# Nanobody design against glycine cleavage system H protein

Target, the glycine cleavage system H protein from Planctomycetota: MDPAQLRYAPTHEWVDIQGDTATVGISRFAVDQLTDLLTIELPSVGTHVVAGKSFGEVESVKSVNDVYAPISGEVVAVNEPLAANVQLLSEDPYAKGWLVKIKVADPAEADKLLDYAAYEKKIAEDEH

Starting nanobody (VHH): EVQLVESGGGVVQPGGSLRLSCAASGSLSRFNRVYWYRQAAGIERELIATIDKKGITAYVDSVKGRFTISRDNSENTMYLQMNSLRAEDTGLYYCAARPPVDVPGDRYWGQGTLVTVSS

Predicted structure:
Amino acid sequence: MDPAQLRYAPTHEWVDIQGDTATVGISRFAVDQLTDLLTIELPSVGTHVVAGKSFGEVESVKSVNDVYAPISGEVVAVNEPLAANVQLLSEDPYAKGWLVKIKVADPAEADKLLDYAAYEKKIAEDEH
Amino acid sequence: EVQLVESGGGVVQPGGSLRLSCAASGSLSRFNRVYWYRQAAGIERELIATIDKKGITAYVDSVKGRFTISRDNSENTMYLQMNSLRAEDTGLYYCAARPPVDVPGDRYWGQGTLVTVSS
């Protein structure tokens, strides 16, 4: 995925919308804040997720972090290999590190997400 | 409501082995992931091993090759086999279990069992 073409939640989740399907992951910035990733917990196919609500969890040696849904809908795919090889998330967060695919319930929610320029500005401000 | 109870802690010499058990008062099979944590004196609690319902494991580097986590859903028990123990493995060991992420609720925690590695 090209990060410049994605939409972003303030909580560092990215989304790539193709038709009625959103692919969801977490940004390089989010991955870089984690040390020694150990596990990821993701919902099952068929789960309904709500924008702004936690739908998953990543755990490193010393911290547990929620993953928040950037858009509402039904989970239609889960990156099953990721559970067995969580390093894919840190190695390739915008492609192999995808988390779930969501069948979008409300397309208007995408308008609330940050574009790349707005997201880059946000993470630059948070580092200060 | 599920309660977790650890057992099997004790005093052991460096290089020795211990097997920790964590018995659940309810069905362990309802949890996606189960965990072992340890807490040494003066240090925050650290995740050391996990296993999910598919048998996929993860370990912190300091215990890889020495510790093995397992779960037996038919006995509602999970285990931590600890081999080649070192002084830095001394600490209070906790088991934990996580409900599925699509179900509200926090982790369930045990009370801990003490492991002391000393000559």
């Amino acid at each position: 995925m090209d990060p410049a073409q994605l939409r972003y939640a303030p909580t560092h989740e990215w989304v790539d919308i193709q038709g009625d399907t959103a692919t969801v992951g977490i940004s390089r910035f989010a991955v870089d804040q984690l040390t020694d990733l150990l596990t990821i917990e993701l919902p099952s196919v068929g789960t309904h997720v709500v924008a702004g609500k936690s739908f998953g969890e990543v755990e490193s040696v010393k911290s547990v972090n929620d993953v928040y849904a950037p858009i509402s809908g039904e989970v239609v795919a889960v990156n099953e290999p990721l559970a067995a090889n969580v390093q894919l998330l840190s190695e390739d967060p915008y492609a192999k590190g995808w988390l779930v695919k969501i069948k979008v319930a409300d397309p208007a929610e995408a308008d609330k997400l940050l574009d790349y320029a707005a997201y880059e500005k946000k993470i630059a401000e948070d580092e200060h | 409501e599920v309660q977790l109870v650890e057992s099997g802690g004790g005093v052991v010499q460096p290089g020795g082995s211990l097997r920790l058990s964590c018995a659940a008062s309810g069905s362990l099979s309802r949890f996606n992931r189960v965990y072992w944590y340890r807490q040494a004196a003066g240090i925050e609690r650290e995740l050391i091993a996990t296993i999910d319902k598919k048998g996929i494991t993860a370990y912190v580097d300091s215990v890889k090759g020495r510790f093995t986590i397992s779960r037996d859903n038919s006995e509602n028990t999970m285990y931590l086999q600890m081999n080649s123990l070192r002084a830095e493995d001394t600490g209070l060991y906790y088991c934990a279990a996580r409900p599925p992420v699509d179900v509200p609720g926090d982790r369930y925690w045990g009370q801990g069992t003490l492991v002391t590695v000393s000559s």

The target site combines acidic strand residues (Glu41, Glu57, Glu59) with nonpolar patches around Leu38, Pro43 and Val61, plus Glu80, Ala83 and Ala84 in a helical region. The starting binder meets the acidic strands with Arg33 in CDR1 and Arg98 and Arg107 in CDR3, while its framework lies against target Val61. Numbering is sequential along each chain and follows no antibody scheme.

All structures and binding effects here are computed, and none is measured. Each candidate is built on the best design so far, called the reference, and compared with it. Swaps always name binder residues.

1. If p.Arg33Gln and p.Asp102His go ahead, the reference is predicted to remain by far the better binder. Binder Arg33 rests on target Thr39 and forms a salt bridge with Glu41, while Asp102 in CDR3 hydrogen-bonds to target Thr47. The candidate cannot be placed reliably on the target. Neutral glutamine cannot keep a salt bridge, and histidine may fit poorly where aspartate sat, so either swap could be responsible. Neither is kept.

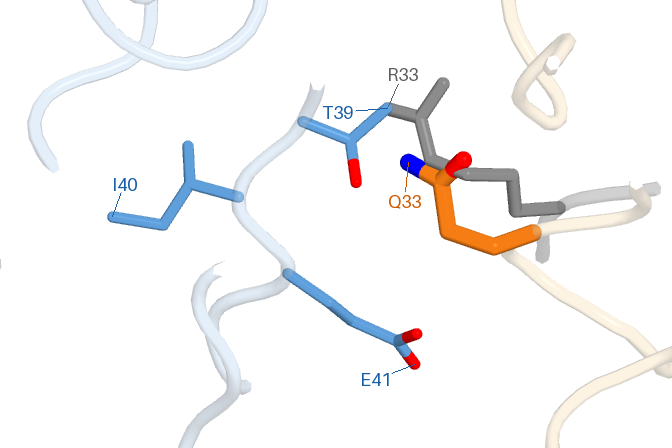
The p.Arg33Gln swap beside target Thr39, Ile40 and Glu41, with the old side chain gray, the new one orange and target residues blue. Each close-up shows one of several predicted models, with close polar atoms joined by dashes; some don't hold up in repeat predictions, and the text doesn't count them.

2. The predicted outcome of p.Arg33Ser, p.Tyr35Phe and p.Thr50Ser is a large loss of binding. Serine lacks the reach and charge that binder Arg33 offers target Glu41. Tyr35 in CDR1, which grazes the three strand glutamates, loses its hydroxyl, and Thr50 in CDR2, which touches target Thr39, loses a methyl group. No dependable complex emerges to show which loss matters, and the reference stays.

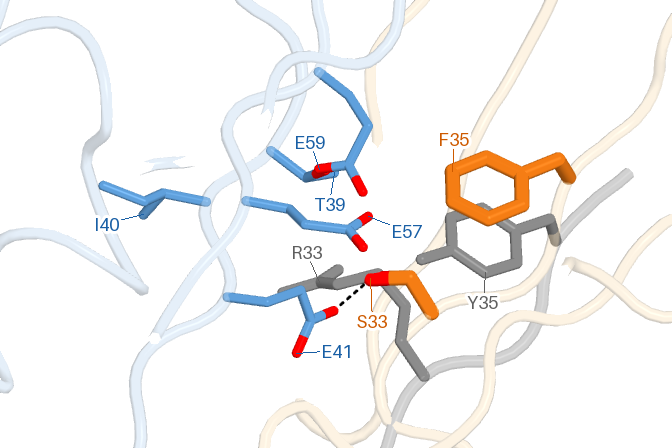
The p.Arg33Ser and p.Tyr35Phe swaps with target Thr39, Glu41, Glu57 and Glu59.

3. The variant with p.Arg98Lys and p.Val103Glu loses much of its predicted affinity. Binder Arg98 lies against target Glu41 and Glu57, forming a salt bridge with the latter, whereas Val103 in the same loop has no lasting contact. The candidate's bound position is uncertain. An added negative charge may be unwelcome near this acidic surface, but that effect is not isolated. Both swaps are dropped.

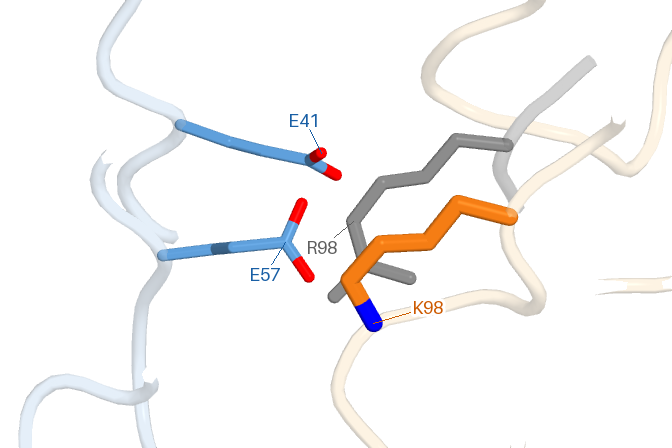
The p.Arg98Lys swap with target Glu41 and Glu57.

4. Once p.Arg98Lys and p.Pro99Leu are introduced, predicted binding is neither appreciably tighter nor weaker. Binder Lys98 keeps the salt bridge to target Glu57 but gives up arginine's packing against Glu41. Binder Leu99, like the proline, makes no steady contact, and binder Val101 loses touch with target Phe55. The reference stays, but lysine appears tolerable here, which points to p.Val103Glu as the likelier problem in candidate 3.

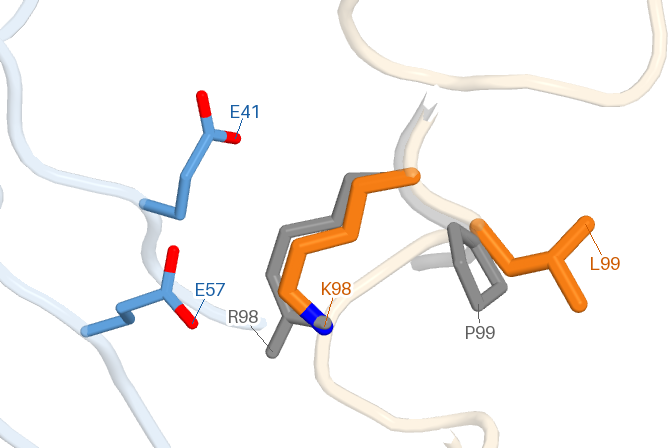
The p.Arg98Lys and p.Pro99Leu swaps with target Glu41 and Glu57.

5. If p.Arg98Lys and p.Pro99Tyr go ahead, the reference is expected to be outperformed as a binder. Binder Lys98 touches target Glu57, here without a salt bridge, and Ala58 in CDR2 gains contact with target Leu38. Binder Tyr99 is the only difference from candidate 4, yet it has no stable target contact, so it may act through the shape of CDR3. This candidate becomes the reference.

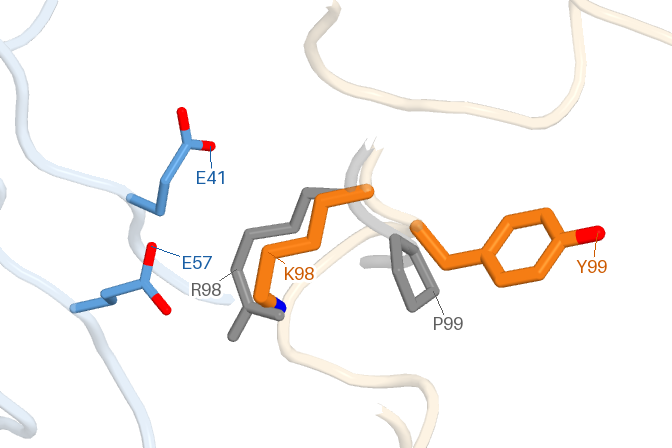
The p.Arg98Lys and p.Pro99Tyr swaps with target Glu41 and Glu57.

6. The computed outcome of p.Tyr59Leu and p.Val101Ala is a steep drop in binding. Val101 in CDR3 nestles against target Glu41, Leu42, Pro43, Phe55 and Gly56, while Tyr59 in CDR2 only brushes target Leu38. The candidate has no convincing bound arrangement. Alanine is plausibly too small to cover valine's patch, although losing the tyrosine could also contribute. The reference is unchanged.

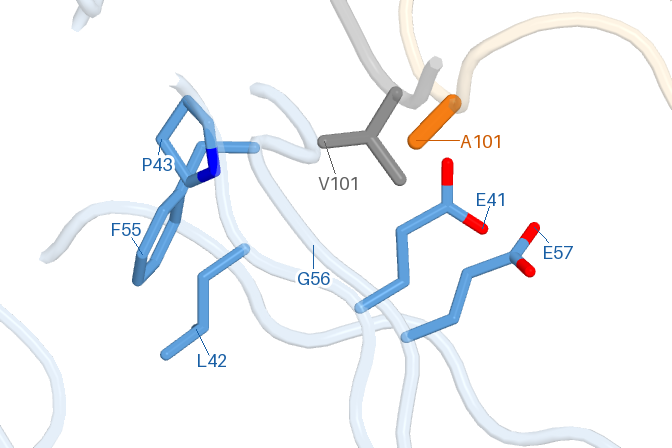
The p.Val101Ala swap with target Glu41, Leu42, Pro43, Phe55 and Gly56.

7. The variant with p.Arg33Phe, p.Ala58Gln and p.Pro104Gly gains predicted affinity. Binder Phe33 still lies on target Thr39 and Glu41, without arginine's salt bridge. Target Glu41 instead pairs with binder Lys98 and gains contact with binder Asn32, which may compensate. Binder Gln58 keeps the contact with target Leu38, binder Leu47 adds packing against target Val61, and binder position 104 still makes no steady contact. No swap can be credited alone, and all three enter the reference.

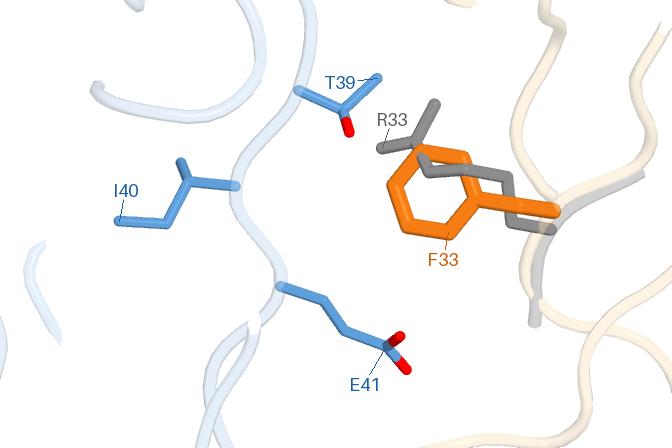
The p.Arg33Phe swap with target Thr39, Ile40 and Glu41.

8. Once p.Gln58Phe and p.Lys98Asn are introduced, the nanobody is modelled as a far weaker binder. In the reference, binder Lys98 forms salt bridges with target Glu41 and Glu57, which short, neutral asparagine cannot replace. A rigid ring at binder position 58 might also crowd target Leu38. Both explanations are tentative without a trustworthy model of the complex, and neither swap is kept.

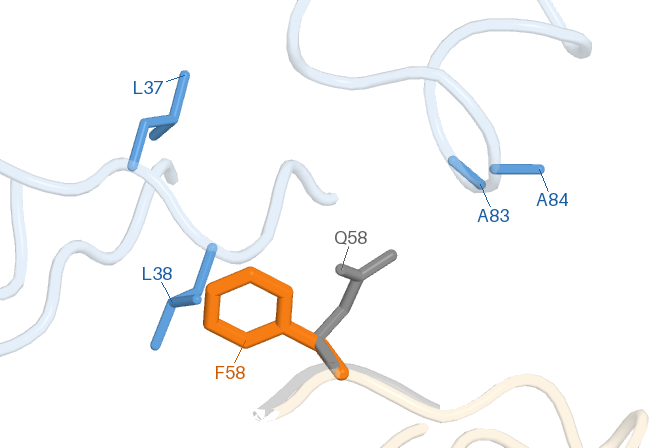
The p.Gln58Phe swap, overlaid on the reference pose, with target Leu37, Leu38, Ala83 and Ala84.

9. If p.Tyr35Phe and p.Thr50Phe go ahead, the reference is predicted to bind much better than the candidate, and it stays. Binder Thr50 sits against target Thr39, where phenylalanine may be too bulky. Binder Tyr35 only skims target Glu57 and Glu59, but its hydroxyl may suit those polar neighbours. As in candidate 2, positions 35 and 50 change together and no clear binding mode results, so their effects cannot be separated.

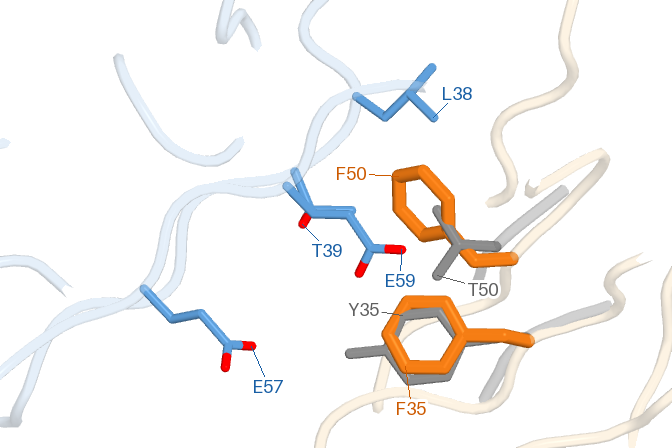
The p.Thr50Phe and p.Tyr35Phe swaps with target Leu38, Thr39, Glu57 and Glu59.

10. The expected outcome of p.Gln58Ala and p.Lys98Arg is a major loss of binding. Both restore starting residues, one beside target Leu38 and the other beside target Glu41 and Glu57, yet the candidate finds no reliable placement. Charge is preserved, so shape may matter: with binder Phe33 and Tyr99 present, arginine's broad tip might fit the glutamates less well than lysine's compact one. The reference holds.

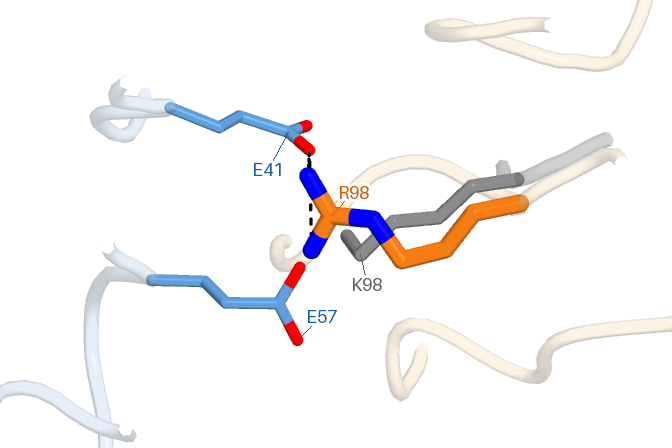
The p.Lys98Arg swap with target Glu41 and Glu57.

11. The variant with p.Tyr35Arg, p.Tyr59Val and p.Val101Asn loses a great deal of computed affinity. In the reference, binder Val101 makes a backbone hydrogen bond to target Glu41 and contacts Leu42, Pro43 and Gly56, while both tyrosines touch the target only lightly. Polar asparagine may suit valine's largely nonpolar patch poorly. However, the bound geometry is unresolved, and binder Tyr59 changes too, as in candidate 6. None of the swaps is kept.

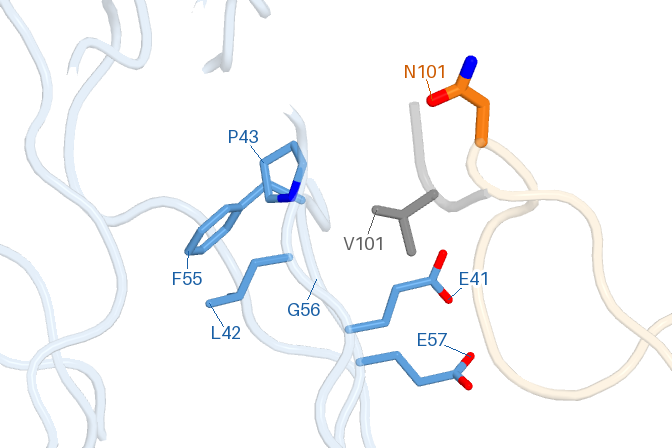
The p.Val101Asn swap, overlaid on the reference pose, with target Glu41, Leu42, Pro43 and Gly56.

12. Once p.Lys98His and p.Tyr99Trp are introduced, predicted binding becomes much weaker. Histidine is short and mostly uncharged at neutral pH, so it probably cannot sustain the lysine's salt bridges to target Glu41 and Glu57. Binder Tyr99 barely reaches target Glu41, but a larger ring could disturb CDR3. No credible complex is available to settle this, and the reference stays.

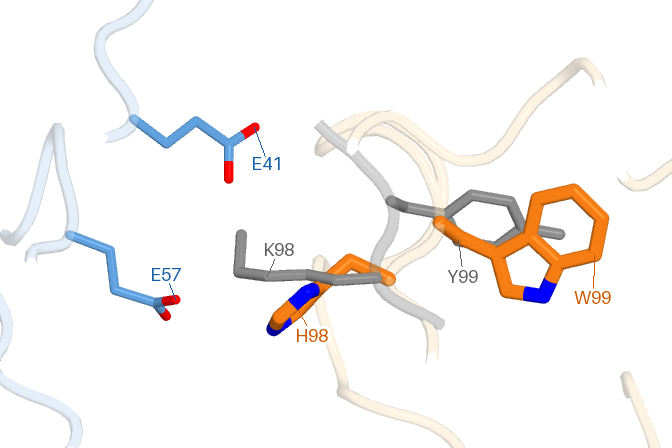
The p.Lys98His and p.Tyr99Trp swaps, overlaid on the reference pose, with target Glu41 and Glu57.

13. If p.Ile56Met and p.Asp102Trp go ahead, the reference is expected to remain the far stronger binder. Ile56 in CDR2 covers target Ala83 and Ala84, and binder Asp102 rests on target Pro43 while hydrogen-bonding to Ser44 and Thr47. Tryptophan cannot accept hydrogen bonds as aspartate does, and flexible methionine may pack less snugly than isoleucine. Either could explain the candidate's lack of a settled pose, and both are dropped.

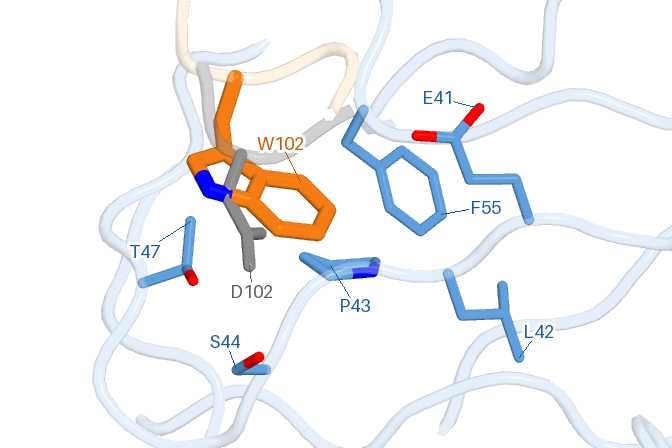
The p.Asp102Trp swap with target Pro43, Ser44, Thr47 and Phe55.

14. The predicted outcome of p.Lys53Asn and p.Gln58Ala is a gain in binding. Position 53 in CDR2 has no persistent target contact with either side chain, and binder Ala58 touches target Leu38 as glutamine does, so the contacts do not explain the gain. Both swaps enter the reference. Alanine's acceptability here suggests that p.Lys98Arg is the main liability in candidate 10.

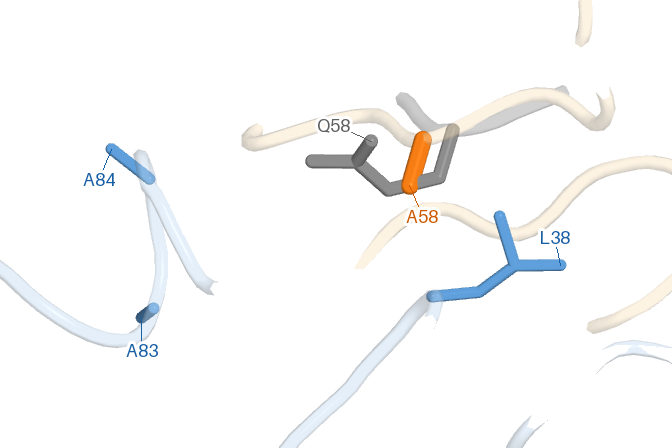
The p.Gln58Ala swap with target Leu38, Ala83 and Ala84.

15. The variant with p.Phe33Arg, p.Asp102Ser and p.Asp106Leu loses modelled affinity. Binder Arg33 touches target Thr39 but does not engage Glu41, and binder Asn32 also loses its packing there. Binder Ser102 keeps none of aspartate's contacts with target Pro43, Ser44 and Thr47, and neighbouring binder Val101 comes off target Leu42 and Pro43. This suggests that aspartate helps anchor that stretch of CDR3. Binder position 106 has no regular contact before or after, and the reference stays.

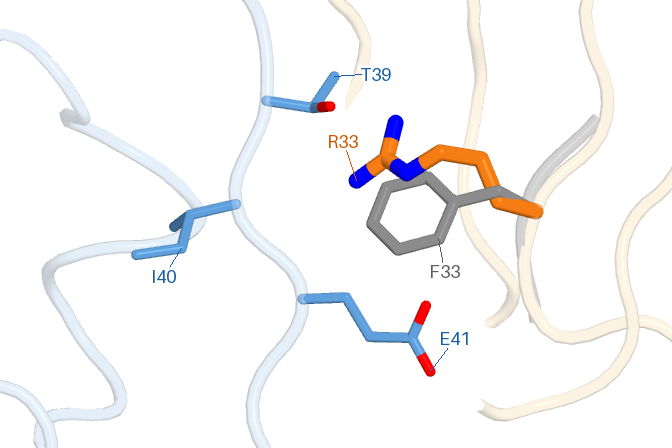
The p.Phe33Arg swap with target Thr39, Ile40 and Glu41.

16. Once p.Phe33Arg, p.Asn53Lys and p.Lys98Arg are introduced, the nanobody is predicted to bind far more weakly. Binder Arg33 regains its salt bridge to target Glu41, while binder Arg98 bridges only to Glu57 and binder Lys53 has no steady contact. Target Glu41 loses packing from binder Asn32 and the backbone hydrogen bond from binder Val101, and binder Ile56 leaves target Ala83. Two arginines may crowd target Glu41 despite their favorable charge. The swaps are not kept.

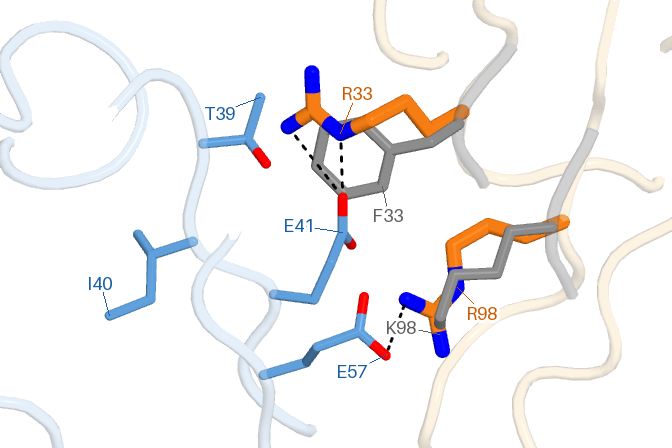
The p.Phe33Arg and p.Lys98Arg swaps with target Thr39, Glu41 and Glu57.

The best design overall is candidate 14: EVQLVESGGGVVQPGGSLRLSCAASGSLSRFNFVYWYRQAAGIERELIATIDNKGITAYVDSVKGRFTISRDNSENTMYLQMNSLRAEDTGLYYCAAKYPVDVGGDRYWGQGTLVTVSS

It differs from the start by p.Arg33Phe, p.Lys53Asn, p.Arg98Lys, p.Pro99Tyr and p.Pro104Gly. It is predicted to bind far better than the starting nanobody, with moderate confidence in the modelled interface.

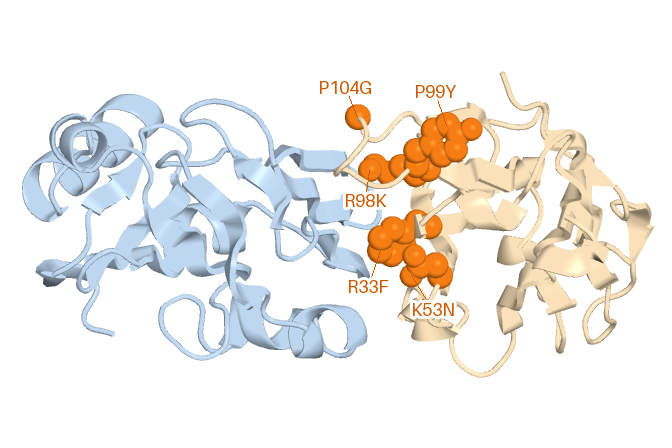
The whole final complex, with the target pale blue, the binder pale orange and side chains that differ from the start as orange spheres.

Against this target, the predictions favor well-fitted positive charge at the acidic strands. Binder Lys98 pairs with target Glu41 and Glu57, and binder Arg107 with target Glu57 and Glu59. Alongside Lys98, they favor an aromatic Phe33 over target Thr39 and Glu41. In CDR3, they favor a branched, nonpolar Val101 against target Leu42 and Pro43, and a small hydrogen-bond acceptor, Asp102, at target Ser44 and Thr47. Binder Tyr99 is preferred to leucine, apparently indirectly.

Around that core, the favored design keeps modest side chains in CDR2: Thr50 on target Thr39, Ile56 on target Ala83 and Ala84, and Ala58 on target Leu38. Binder Tyr37 hydrogen-bonds to target Glu59, binder Leu47 pairs backbones with target Val61, and binder Lys54 bridges to target Glu80, though these three and Arg107 are never varied.

The predictions argue against removing the charge at binder position 98, restoring arginine there once its neighbours have changed, making 101 smaller or polar, replacing Asp102, adding an acid at 103, or altering Tyr35 and Thr50 together. Most of these preferences are inferred from combined swaps, so they are less certain for any single position.